# Tuning a helical minibinder against an Acinetobacter DUF3060 protein

## The starting design and how it sits

The starting design is a 92-residue minibinder that lays its second and third helices across the loops of its target, a DUF3060 domain-containing protein from Acinetobacter.

Target sequence, possibly a single domain: MKKIFSILCLLTATTLQVHAGTEISRTEIIISSPDTVASYDCAGRTVNIPAPDSRITLKGSCPVITVAGPNTIVYAEAVNKINIYGPDAKVYYQKSTHPSRPVMINAIGPGSAAIKR

Starting binder: SRLREQLEIAKGLLDELKERKEREENPEIRRIYERGIDSYERTYERYKERVVEREGEVELEGVDLENLEGFLIRIFIKALLSFRSYVERLAQ

The two are predicted to dock like this:
């Protein structure tokens, strides 16, 4: 039952939805609710996370990830560019979406880091 | 200074969120306000400390404070605006 509803939410990704603090459009995923623990398939979208204190798993191709939320931790599969502005925010990533290009990292927030694992 | 003006904008947004929380009748939505305000207020205090610290550094050594701290505070203001918009939509 719950997985059927999750699949339905993905099928509506072509329209803007305000649901549980996450907005998904054709080009962007915006995660705004504090204390979000959730997983999303980026499907080539830009991901913007102003949400604080969150634990976010991002699957698939996530070309740009921006974390403005303080103390938010992101686990990402494939990335091109990572911007971390939230204090104590972290992004763990596995690989680049472009095998011949290194991941671009702007970990500017105090205590922030992007870590390949 | 411009940094202090930006901090005042961020503080004003936090104060508005606190007012909206006090008027919010739905306890589930009020709890969301409380969680967000608590987290963002800690971040505001951290940036306020950094601005005071960096202004002391500028007085002693000509450090360019506006490029980095100004950018981070502007992003923080955008995060506050995003949170306000999110909770407004929930409260409708």

On binder helix 2, Arg35, Arg42 and Arg46 form salt bridges with target Asp35, Asp53 and Asp88, respectively, while Ser39, Tyr40, Thr43 and Tyr47 rest against target prolines. On helix 3, Leu68, Phe71, Leu72 and Ile75 cover the patch formed by target Tyr85 and Ile108. Further along, binder Phe83 meets target Pro34, and binder Tyr86 lies against target Gly21, Ser32 and Ser33.

Every verdict on binding comes from assessing a predicted interface, so structures and outcomes are both computed, not measured.

## Glutamine in place of Ala79

This helix 3 mutant is predicted to bind better than the start. Alanine only grazes target Pro50, whereas glutamine reaches target Ala68 and hydrogen-bonds to the backbone of both. Its amide plausibly compensates for contacts lost elsewhere, including the hydrogen bond from binder Tyr40 to target Pro50. The mutant becomes the current lead.

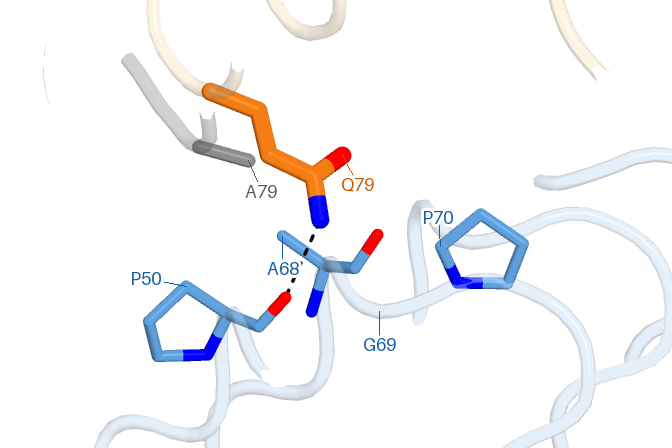
Glutamine (orange) in place of binder Ala79 (gray), with target Pro50, Ala68, Gly69 and Pro70 in blue. In every panel, a dashed line is a polar contact in that particular model; some don't hold up in repeat predictions, and the text doesn't count them.

## Isoleucine in place of Phe76

The replacement is predicted to impair binding severely. Neither side chain at this helix 3 position keeps in touch with the target, so contacts do not explain the loss. The ring may support the binder's own fold, and Phe76 stays.

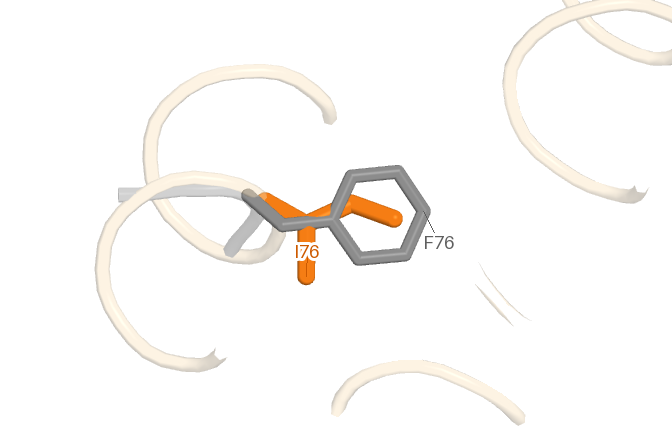
Isoleucine in place of binder Phe76, with no target residue near enough to show.

## Isoleucine in place of Thr43

With isoleucine here on helix 2, the design is predicted to bind worse. In the current lead, threonine rests on target Pro70. Isoleucine keeps that contact and adds target Pro87, while binder Leu68 regains target Ile108. The extra packing leaves the result unexplained, though the site may prefer something smaller or more polar. Thr43 is kept.

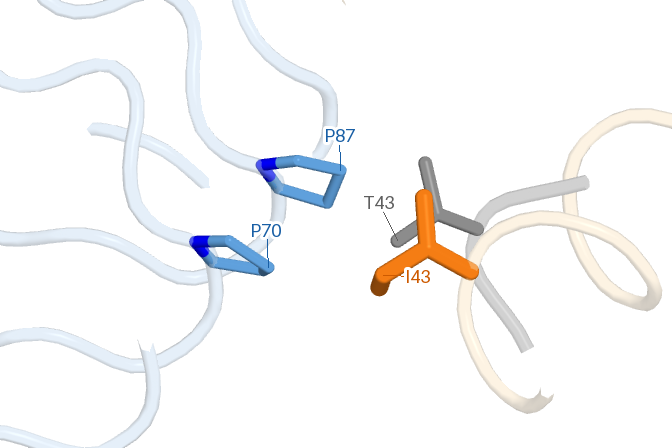
Isoleucine in place of binder Thr43, beside target Pro70 and Pro87.

## Alanine in place of Lys21

Alanine is predicted to improve binding, and it joins Gln79 in the current lead. This helix 1 position has no lasting contact with the target before or after. A salt bridge appears between binder Arg35 and target Asp53, but any link is indirect, perhaps through alanine's preference for helical structure.

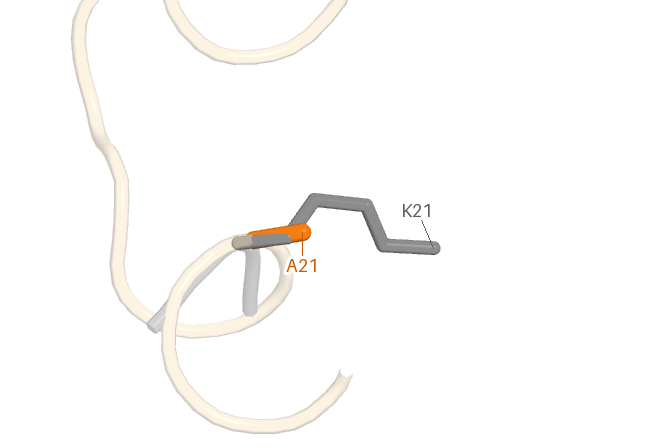
Alanine in place of binder Lys21, with no target residue close by.

## Valine in place of Leu72

This mutant is predicted to bind worse than the current lead. Both residues touch target Ile108 from helix 3. Elsewhere, binder Phe71 picks up target Ile108 and binder Arg46 leaves target Pro87. Valine is shorter and, being branched near the backbone, less suited to a helix, and either property could matter. It is not adopted.

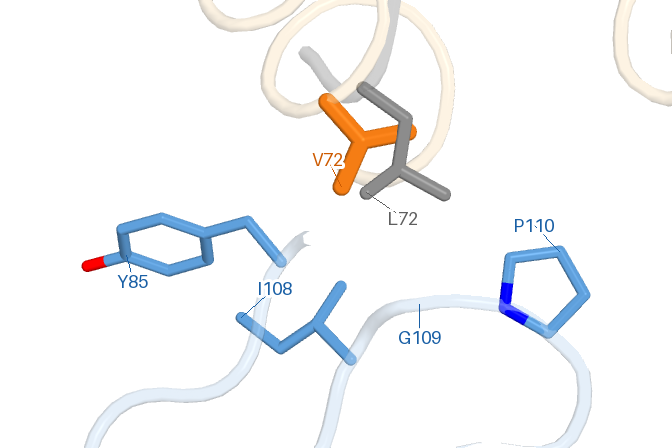
Valine in place of binder Leu72, near target Tyr85, Ile108, Gly109 and Pro110.

## Alanine in place of Ile75

Shortening this helix 3 side chain is predicted to impair binding. Isoleucine lies against target Tyr85, while alanine holds no persistent target contact. Uncovering part of the aromatic ring is the likely cost, and the current lead retains Ile75.

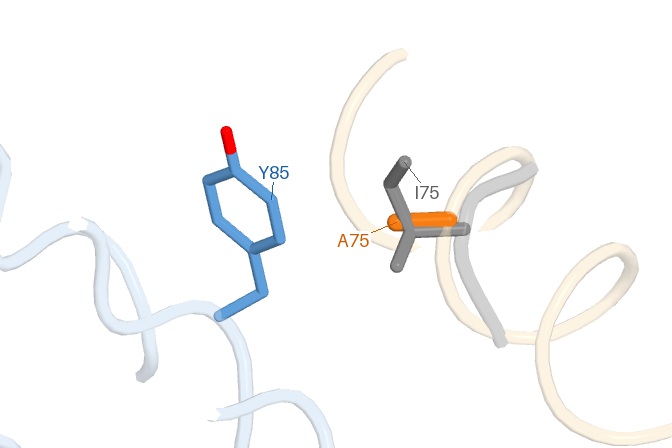
Alanine in place of binder Ile75, with target Tyr85.

## Tryptophan in place of Leu72

The tryptophan mutant is predicted to bind better. Where leucine touches only target Ile108, tryptophan spans target Ile108 and Pro110 and hydrogen-bonds to the former's backbone. An indole combines a broad nonpolar face with an NH donor, which seems to suit this loop.

Helix 2 contacts shift too. Among other changes, binder Arg46 gains a hydrogen bond to the backbone of target Pro110, and binder Arg35 trades its bridge to target Asp53 for packing against target Pro34 and Asp35. The current lead now carries Ala21, Trp72 and Gln79.

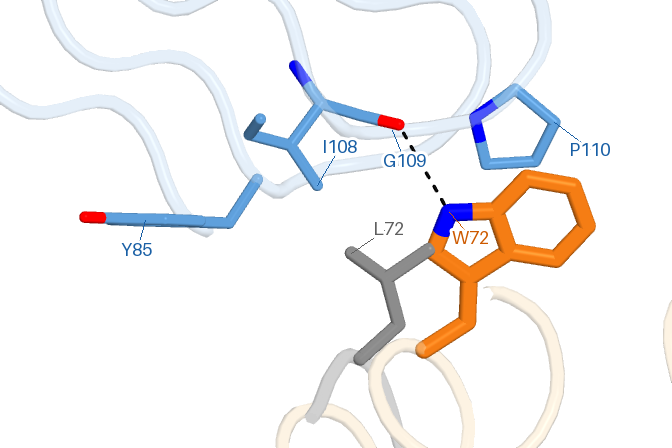
Tryptophan in place of binder Leu72, near target Tyr85, Ile108, Gly109 and Pro110.

## Aspartate in place of Trp72

Aspartate is predicted to impair binding greatly. The mutant cannot be placed reliably on the target, so its contacts are unknown. A short, charged side chain is presumably a poor substitute for the indole against nonpolar target Ile108 and Pro110. Trp72 remains.

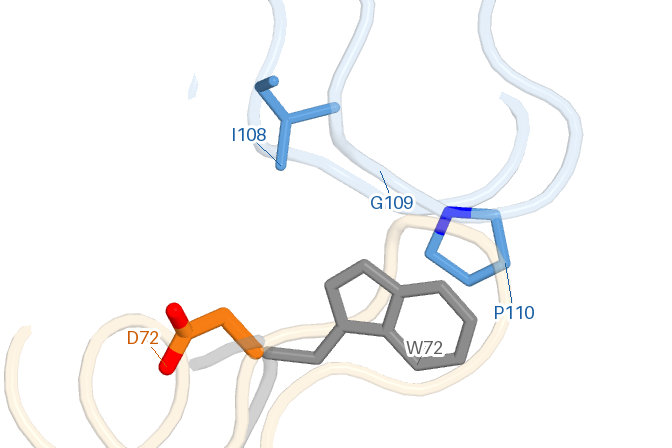
Aspartate in place of binder Trp72, overlaid on the earlier design's pose with target Ile108, Gly109 and Pro110.

## Valine in place of Leu65

This mutant is predicted to bind about as well as the current lead. The position lies in a binder loop where neither residue steadily engages the target, which may be why a conservative replacement is tolerated. Leu65 is retained.

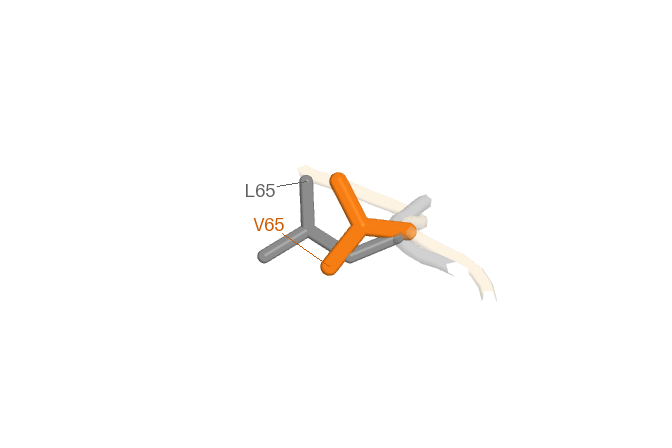
Valine in place of binder Leu65, with no target residue within drawing range.

## Alanine in place of Trp72

Cut back to alanine, the design is predicted to bind far worse. The methyl group only brushes target Ile108, giving up the backbone hydrogen bond there and the contact with target Pro110. Binder Phe71 also loses target Ile108. New contacts from helix 2 apparently cannot make up for the missing ring, and Trp72 is kept.

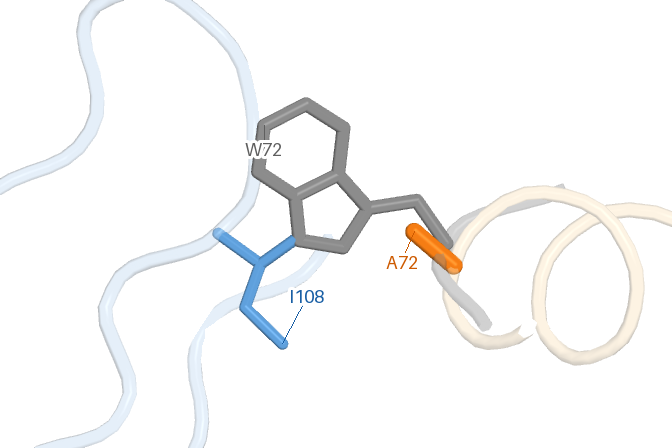
Alanine in place of binder Trp72 near target Ile108, with the old binder superimposed on the new pose.

## Alanine in place of Gln79

Restoring the original alanine is predicted to impair binding sharply. Glutamine in the current lead sits against target Pro50 and Ala68 and hydrogen-bonds to the proline's backbone. Alanine sustains none of this, and binder Arg46 loses its hydrogen bond to target Pro110. Gln79 stays, now favored over alanine in both the starting and the altered binder.

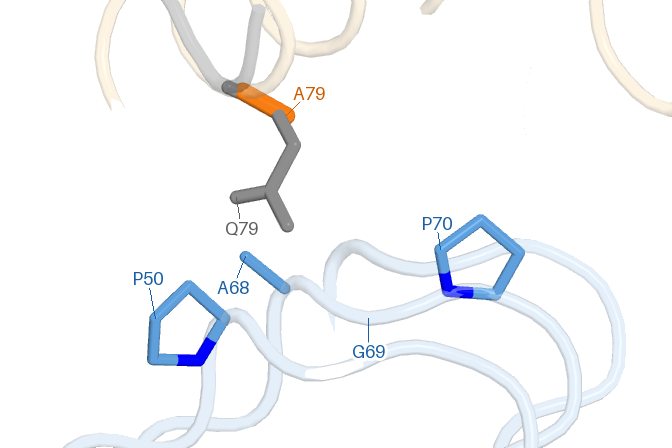
Alanine in place of binder Gln79, with target Pro50, Ala68, Gly69 and Pro70.

## Methionine in place of Trp72

The methionine mutant is predicted to bind worse. It still reaches target Pro110 but loses both packing and hydrogen bonding at target Ile108, and the bond from binder Arg46 to the target backbone disappears. Nonpolar length alone seems unable to match the indole's flat shape and donor. The current lead is unchanged.

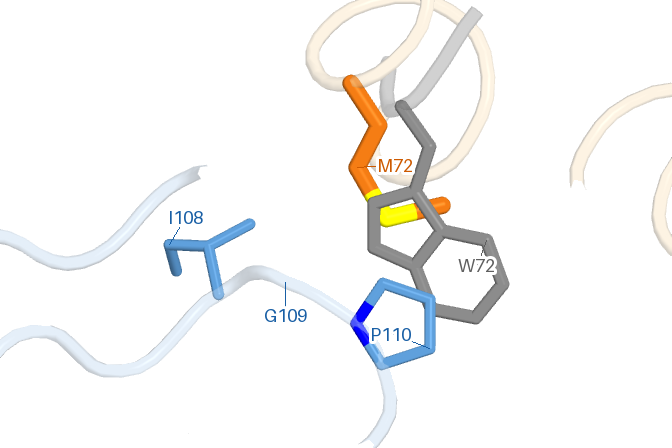
Methionine in place of binder Trp72, beside target Ile108, Gly109 and Pro110.

## Glutamate in place of Phe83

This helix 3 replacement is predicted to impair binding drastically. Phenylalanine rests on target Pro34, a common pairing of aromatic and proline rings. With glutamate, no dependable arrangement of the complex emerges. Putting a charge against that nonpolar surface is a plausible cause, and Phe83 stays.

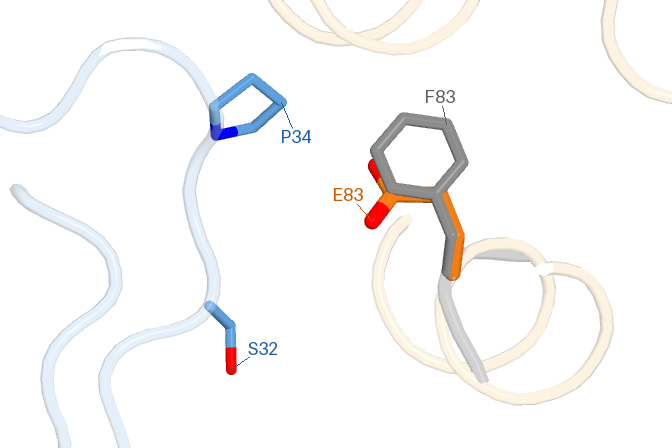
Glutamate in place of binder Phe83, overlaid on the earlier design's pose with target Ser32 and Pro34.

## Alanine in place of Ser39

Predicted binding is essentially unchanged by this helix 2 replacement. Alanine preserves the contact with target Pro52 but lacks serine's hydrogen bond to target Asp53, and binder Asp38 now lies near that like-charged residue. The bond appears dispensable, perhaps because binder Arg42 also engages target Asp53. Ser39 is carried forward.

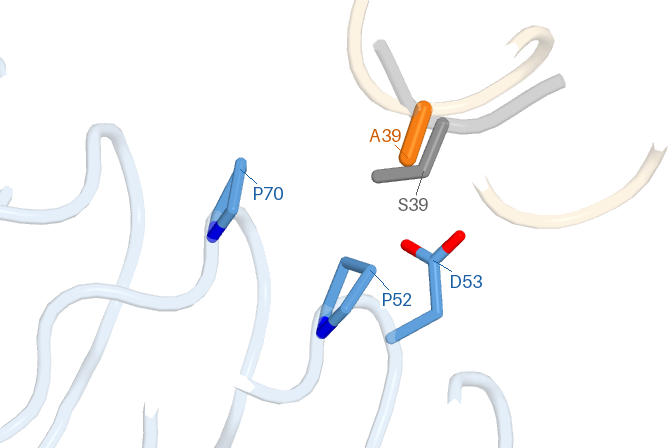
Alanine in place of binder Ser39, near target Pro52, Asp53 and Pro70.

## Tyrosine in place of Phe71

With tyrosine here on helix 3, the design is predicted to bind about the same. Phenylalanine touches target Tyr85 and Ile108, while tyrosine keeps only the latter. Either aromatic ring seems adequate, and the current lead keeps Phe71.

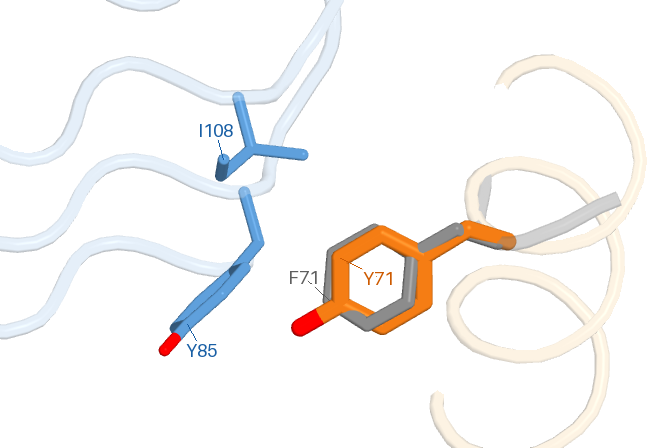
Tyrosine in place of binder Phe71, with target Tyr85 and Ile108.

## Methionine in place of Tyr47

This helix 2 mutant is predicted to bind much worse. Tyrosine lies against target Pro87 and Pro110, and methionine holds on to neither. Binder Trp72 picks up target Pro87, but both it and binder Arg46 lose their hydrogen bonds to the target backbone. The tyrosine ring may therefore position its neighbors as well as cover the prolines, and it is retained.

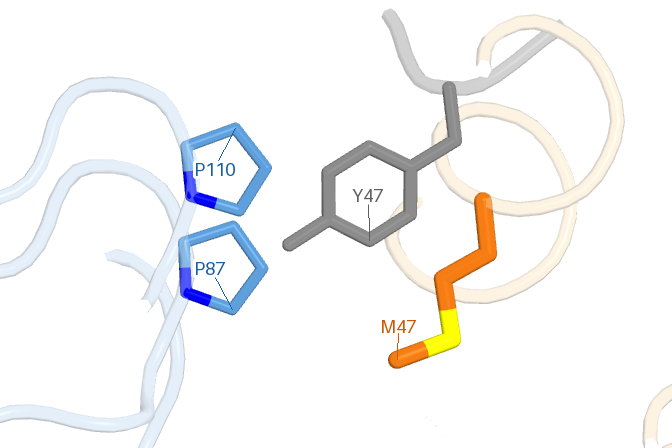
Methionine in place of binder Tyr47, near target Pro87 and Pro110.

## The resulting design

The best design overall has alanine in place of Lys21, tryptophan in place of Leu72 and glutamine in place of Ala79. It is predicted to bind far better than the start, and its interface is modelled with confidence.

Final binder: SRLREQLEIAKGLLDELKERAEREENPEIRRIYERGIDSYERTYERYKERVVEREGEVELEGVDLENLEGFWIRIFIKQLLSFRSYVERLAQ

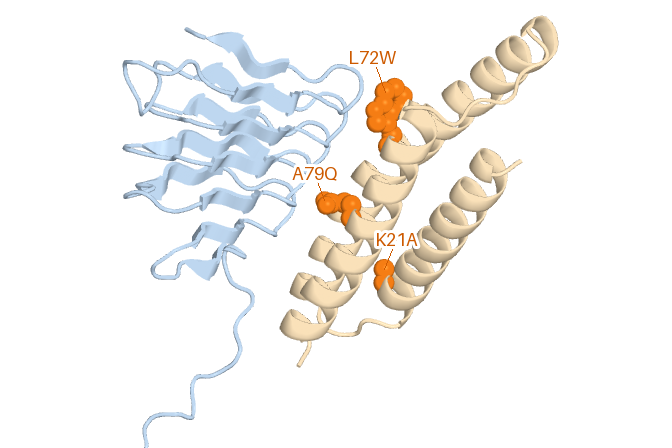
The whole final complex, with the target pale blue, the binder pale orange and the side chains that differ from the start as orange spheres.

## What this target wants from a binder

The predictions favor aromatic rings against the prolines of the target's loops: binder Tyr47 on target Pro87 and Pro110, binder Phe83 on target Pro34, and binder Trp72 across target Ile108 and Pro110. They also favor side chains that pack while hydrogen-bonding to the target backbone, as binder Trp72 and Gln79 do. Near target Tyr85 and Ile108, they prefer isoleucine's bulk at binder position 75 and accept phenylalanine or tyrosine at 71. Binder Arg35, Arg42 and Arg46 complement the target's aspartates, although no mutant tests them directly.

The replacements to avoid, by these predictions, are acidic residues at binder positions 72 and 83, smaller side chains at 72, 75 and 79, methionine at 47 and isoleucine at 43. Positions without steady target contacts deserve attention too: predicted binding benefits from binder Ala21 and suffers badly when isoleucine replaces binder Phe76.